# Reading a nanobody interface with a DUF4242 domain

The target is a bacterial DUF4242 domain-containing protein: MYIVVEHTITNPDVFFGLASRVAEAPSGINALQFFPSVSKDRAVCLWEAKSIDALKGFLEHLTAQSSRNTYYTVDSTKAMGLPSKKSAA

The starting binder is a 122-residue nanobody: QVQLQESGGGLVQAGGSLRLSCAASGTIENIILMGWYRQAPGKERELVAGIVGRDMPIYADSVKGRFTISRDNAKNTVYLQMNSLKPEDTAVYYCAVARFSSGGRPRLLAYWGQGTQVTVSS

Numbering runs sequentially along each chain and follows no antibody scheme. Every structure here is computed, and every change in binding reflects a model's judgment of the interface, not a measurement.

The site has three parts. A helical stretch, target D13 to E24, faces the binder's framework and all three CDR loops. A strand patch, target A31 to F34 with Y2 and E48, lies against CDR3. Target loops contribute K40 and the segment P83 to K85. Each variant is compared with the working design, the best one so far.

## CDR2 and CDR3 contacts

Consider I58Q with G104I. Relative to the starting design, predicted affinity is greatly lowered. Binder I58, in CDR2, packs against target D13 and F16, while G104, in CDR3, makes a backbone hydrogen bond with target S84. The variant cannot be placed reliably, so its new contacts are unknown. Glutamine may suit the F16 ring poorly, or isoleucine may deny the loop a shape that glycine allows.

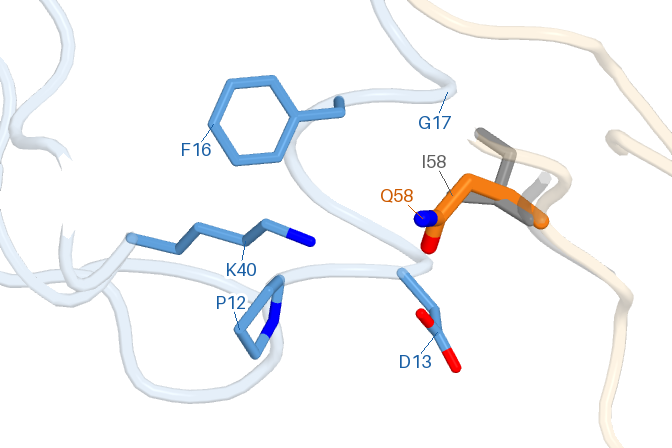
Binder I58Q near target D13, F16 and K40, with the old side chain gray, the new one orange and target residues blue. In every panel, a dashed line is a polar contact in that particular model; only those that persist from model to model count as bonds in the text.

For V97Y with R105Q, both in CDR3, the predicted advantage goes to the working design. Binder position 97 only grazes target S20 as either residue. R105 donates a hydrogen bond to target Y2 and forms a salt bridge with target E48, whereas the shorter, neutral glutamine just rests on target L32. The neighboring G104 also loses its bond to target S84. These missing polar links are a plausible cause, although V97Y may contribute.

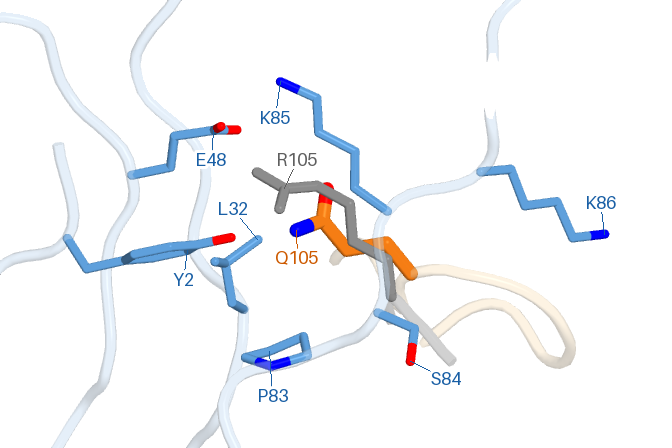
Binder R105Q with target Y2, L32, E48 and P83 to K86.

After R105Q with P106L, modelled affinity is lower. Binder P106 lightly brushes target A31 and L32, and no dependable pose shows what leucine does instead. The variant gives up both the charge that pairs with target E48 and a proline that may brace CDR3.

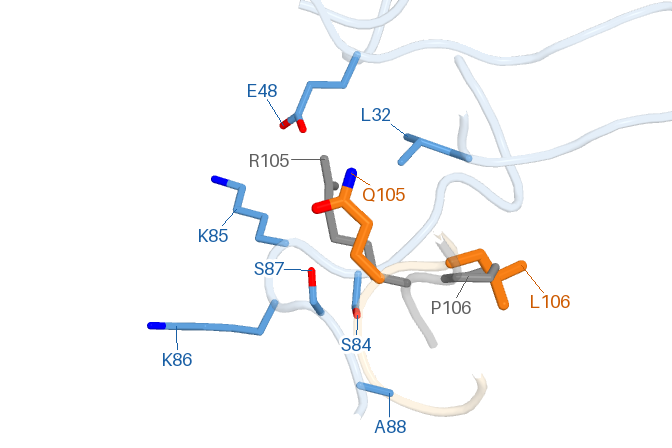
Binder R105Q and P106L, laid onto the earlier design's pose, near target L32, E48, S84 and K85.

## CDR1 and the strand patch

Computed against the working design, I32H with M34R is negative for binding. In CDR1, I32 packs on target A19 and F34, and M34 has no consistent contact. Both replacements trade hydrophobic side chains for polar ones, but the binding geometry is too uncertain to say which matters.

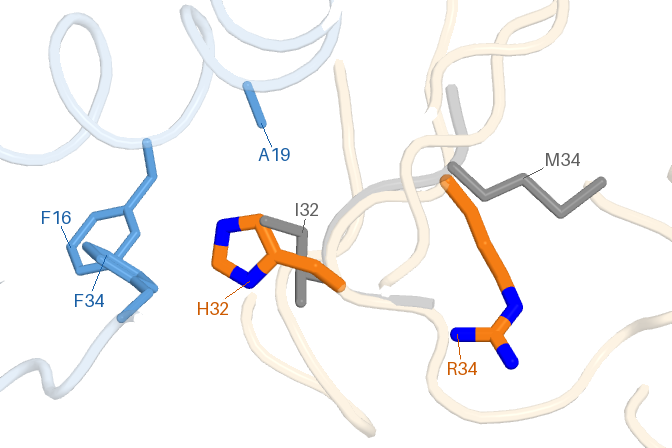
Binder I32H and M34R beside target F16, A19 and F34.

The CDR3 combination F100H, R105Q and L108M is predicted to be a far worse binder. F100 covers target L32, Q33 and F34. L108 sits against target V22, A23 and A31 and makes a backbone hydrogen bond to the last. With R105 also replaced, three substantial contacts change together, and no credible complex emerges. The loss cannot be assigned to any one of them.

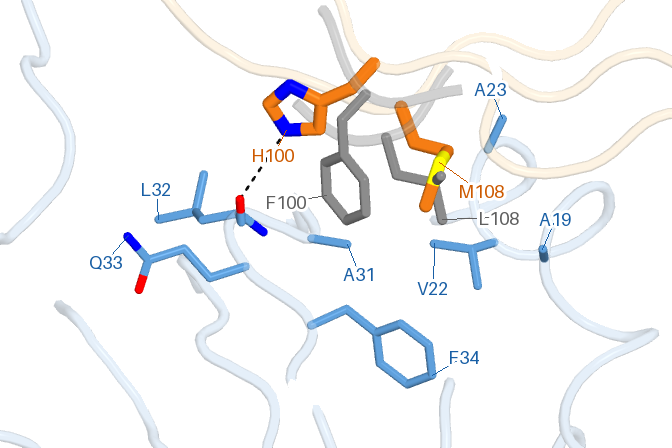
Binder F100H and L108M with target A19, V22, A23 and A31 to F34.

L33Q with G104P comes out worse in the prediction. In CDR1, L33 touches target G17 and A19, but glutamine keeps only A19. Proline at 104 touches target S84 without glycine's backbone hydrogen bond, which fits proline's lack of an amide hydrogen. Elsewhere, binder I32 leaves target A19, F100 leaves target Q33, and Y59 loses its backbone bond to target D13. The fit appears to loosen broadly.

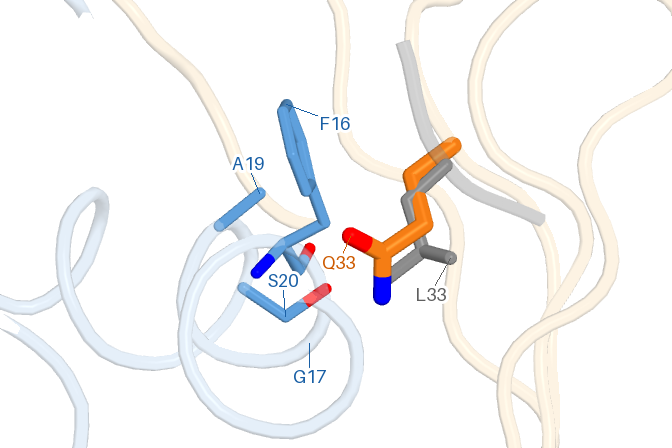
Binder L33Q beside target F16, G17, A19 and S20.

Consider I32P, Y59I and L108G together. Expected affinity falls steeply, and the model finds no convincing placement. Glycine removes the side chain that meets target V22 and A23. Proline constrains CDR1 near target A19 and F34, and isoleucine branches close to the CDR2 backbone that bonds to target D13. Any of these could be costly.

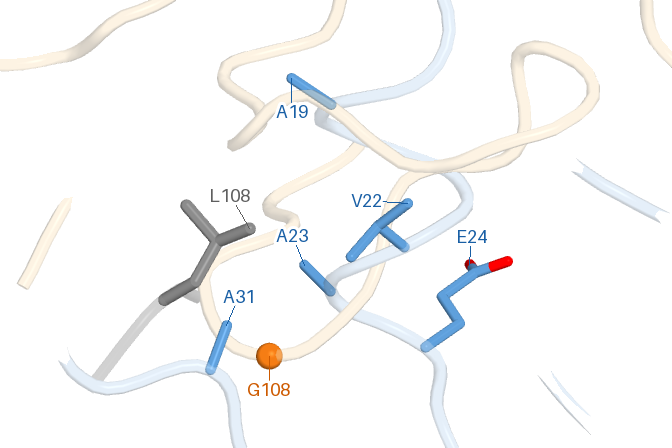
Binder L108G, laid onto the earlier design's pose, near target A19, V22, A23 and A31.

## CDR3 from strand to helix

For R105Y with A110I, the predicted advantage goes to the variant. Tyrosine gives up arginine's salt bridge but still hydrogen bonds to target E48, and it packs against target L32, E48, P83, S84 and K85. Binder A110 touches only target S20, while isoleucine also reaches target A23. Binder P106 now settles on target L32 and P83, although I32, L33 and A98 all lose target A19. Broader CDR3 packing seems to outweigh those losses, though the two replacements cannot be credited separately. Both enter the working design.

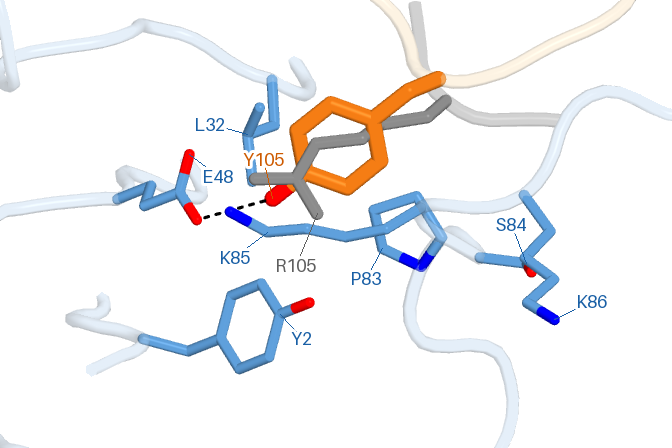
Binder R105Y among target Y2, L32, E48 and P83 to K85.

After Y59F with F100W, computed affinity is higher. Binder position 59 keeps its bond to target D13, which uses the backbone and needs no tyrosine hydroxyl. Tryptophan at 100 meets the same target residues as phenylalanine now does, A31 to F34. Its larger ring may cover them more fully, but the unchanged partners leave the gain unexplained. Both replacements are carried forward.

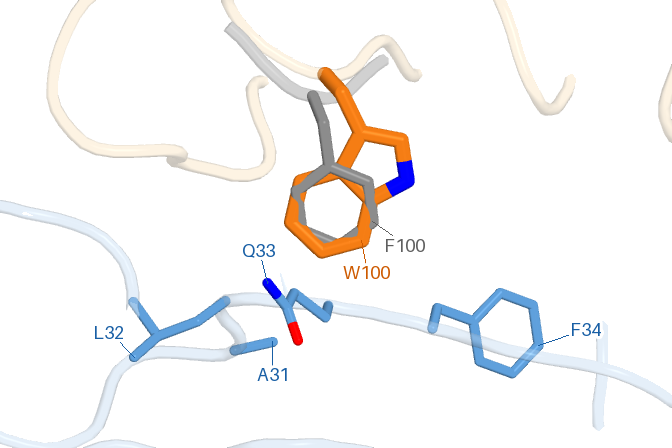
Binder F100W against target A31, L32, Q33 and F34.

Computed against this working design, F59M with R107P is strongly negative for binding. Binder F59 contributes its backbone bond to target D13, and R107 in CDR3 scarcely meets target A31. Those modest contacts do not explain the loss, and the variant has no trustworthy pose. A second proline directly after P106 might distort the loop.

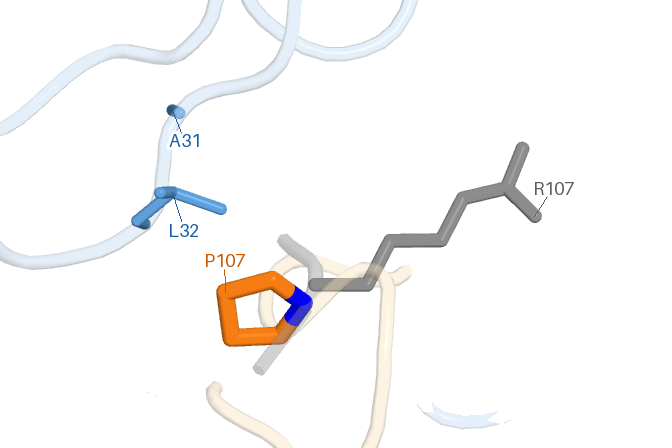
Binder R107P near target A31 and L32.

The combination F59N, P106F and I110H is expected to bind far worse. Binder P106 fits against target L32 and P83, and I110 now spans target S20, A23 and E24. Phenylalanine adds bulk and removes proline's constraint, histidine brings polarity to a packing contact, and asparagine removes the ring at 59. With the complex unresolved, all three remain suspects.

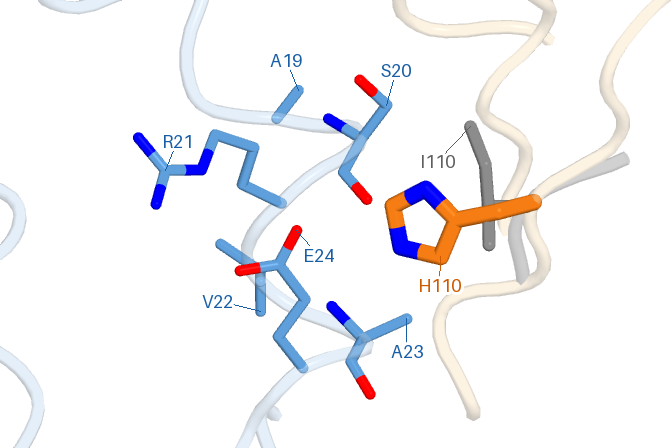
Binder I110H beside target A19 to E24.

## The helix-facing positions and their neighbors

I58D with Y105R comes out far worse in the prediction, with no reliable pose. Aspartate puts a negative charge where binder I58 meets the acidic target D13 and the ring of target F16, a likely mismatch. Restoring arginine removes a tyrosine that now hydrogen bonds to both target Y2 and E48 while packing widely. Since arginine supports a pose in the starting design, I58D is a reasonable suspect for the severity.

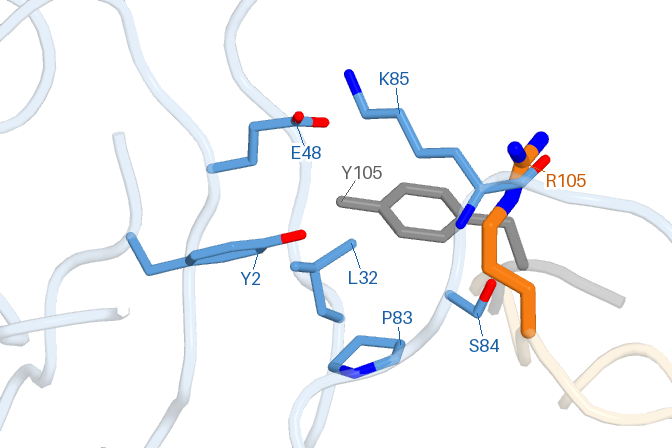
Binder Y105R, laid onto the earlier design's pose, with target Y2, L32, E48 and P83 to K85.

Consider I58L with L108I. Predicted affinity is sharply lowered. Binder I58 lies on target D13 and F16, and L108 on target V22 and A23. Both replacements preserve size and hydrophobicity and merely move a branch, yet the model cannot settle on a complex. At least one position may therefore depend on exact shape.

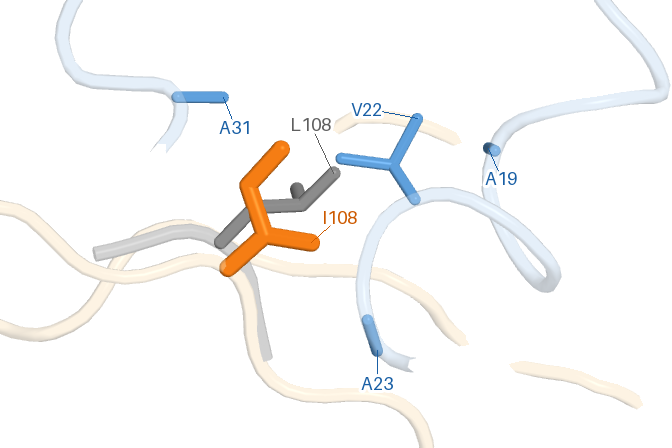
Binder L108I near target A19, V22, A23 and A31.

For F59L with L108D, the working design holds a large predicted advantage. Aspartate at 108 would press a charge against the nonpolar target V22 and A23, with little to repay the loss of its surrounding water. Leucine at 59 could still offer a backbone bond to target D13, but lacks the aromatic ring. No firm pose is available to test either idea.

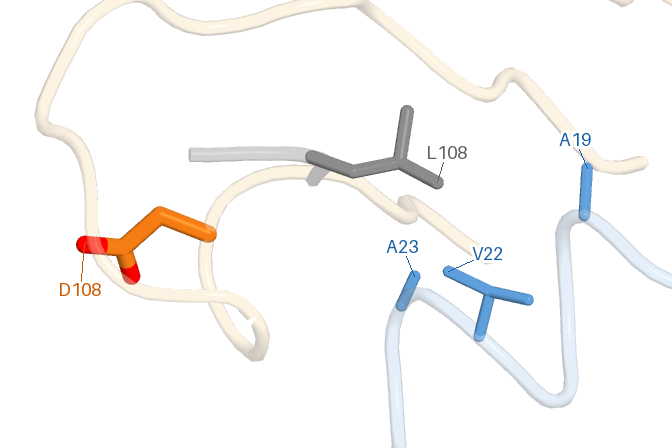
Binder L108D, laid onto the earlier design's pose, beside target A19, V22 and A23.

After V52I with R107F, modelled affinity is much lower, and the placement is uncertain. Binder V52, in CDR2, packs on target F16, where an extra carbon may cause crowding. R107 only skims target A31, so any importance it has may lie in loop shape or solvent exposure.

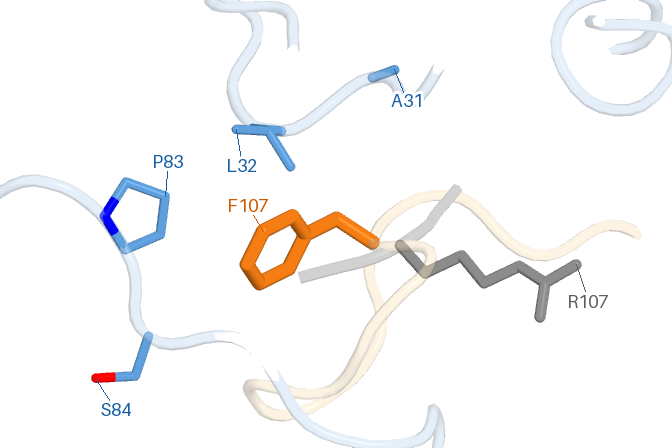
Binder R107F near target A31, L32, P83 and S84.

## CDR1, CDR2 and the target's loop

Computed against the working design, I32H, M34R and R54D together are positive for binding. Binder I32 has no stable contact in this background, whereas histidine packs on target F34. Positions 34 and 54, the latter in CDR2, make no lasting contact before or after. The CDR1 pair is unfavorable in the starting design, where I32 has contacts to lose. Here both the background and R54D differ, so either could explain the reversal. All three replacements join the working design.

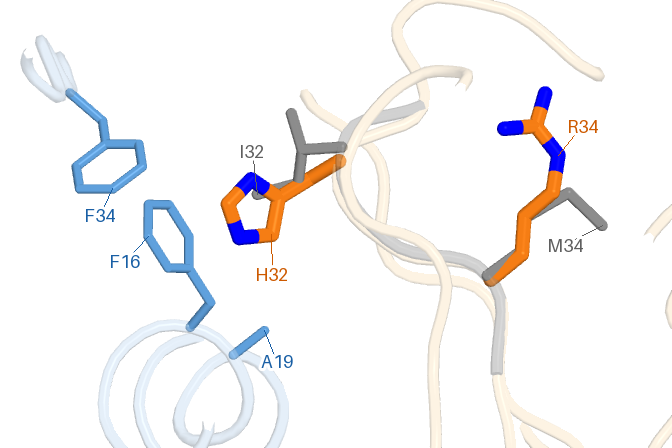
Binder I32H and M34R with target F16, A19 and F34.

P57N with Y105L is predicted to be a worse binder. In CDR2, P57 has no regular contact, and asparagine only grazes target D13. Leucine at 105 retains packing on target L32 and P83 to K85, but loses the E48 packing and the hydrogen bonds to target Y2 and E48. This suggests that hydrophobic bulk does only part of tyrosine's job, though losing the proline may also matter.

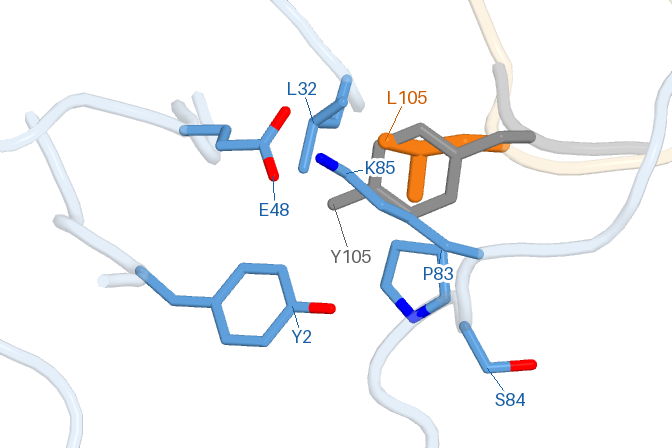
Binder Y105L with target Y2, L32, E48 and P83 to K85.

## The whole interface

The best design carries I32H, M34R, R54D, Y59F, F100W, R105Y and A110I: QVQLQESGGGLVQAGGSLRLSCAASGTIENIHLRGWYRQAPGKERELVAGIVGDDMPIFADSVKGRFTISRDNAKNTVYLQMNSLKPEDTAVYYCAVARWSSGGYPRLLIYWGQGTQVTVSS

It is predicted to bind far better than the start, and its modelled interface is moderately confident.

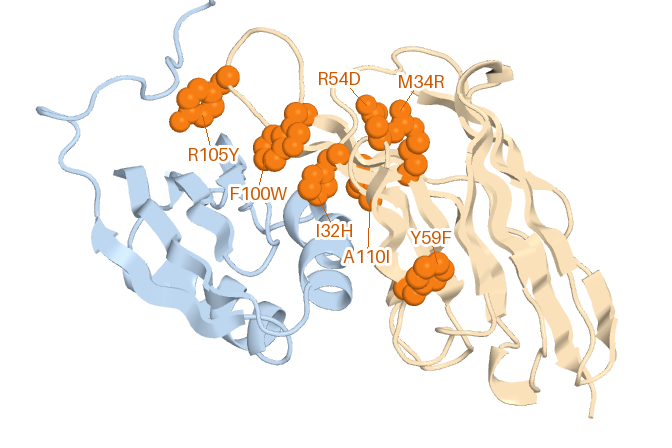
The final complex, with the target pale blue, the binder pale orange and side chains that differ from the start as orange spheres.

Because the replacements come in groups, the lessons for single positions are inferences. Along the target's helix, the predictions favor closely fitted hydrophobic side chains: binder V52, M56 and I58 on target F16, and L108 and I110 around target A23. The framework supports them, with Y37 hydrogen bonding to the backbone of target G17, W112 to target E24, and E44 pairing with target R21. Position 59 bonds to target D13 through its backbone, and every favored design keeps an aromatic ring there.

On the strand patch, the predictions favor rings: W100 over target A31, L32 and F34, and, in the final background, H32 beside target F34. Position 105 does best with tyrosine, which packs against the target's P83 to K85 loop while hydrogen bonding to target Y2 and E48.

The predictions argue against polar or charged residues at binder 58 and 108, against glutamine or leucine at 105, and against disturbing G104, P106 or R107, which may shape CDR3. Even conservative replacements at 52, 58 and 108 appear only in variants predicted to bind much worse.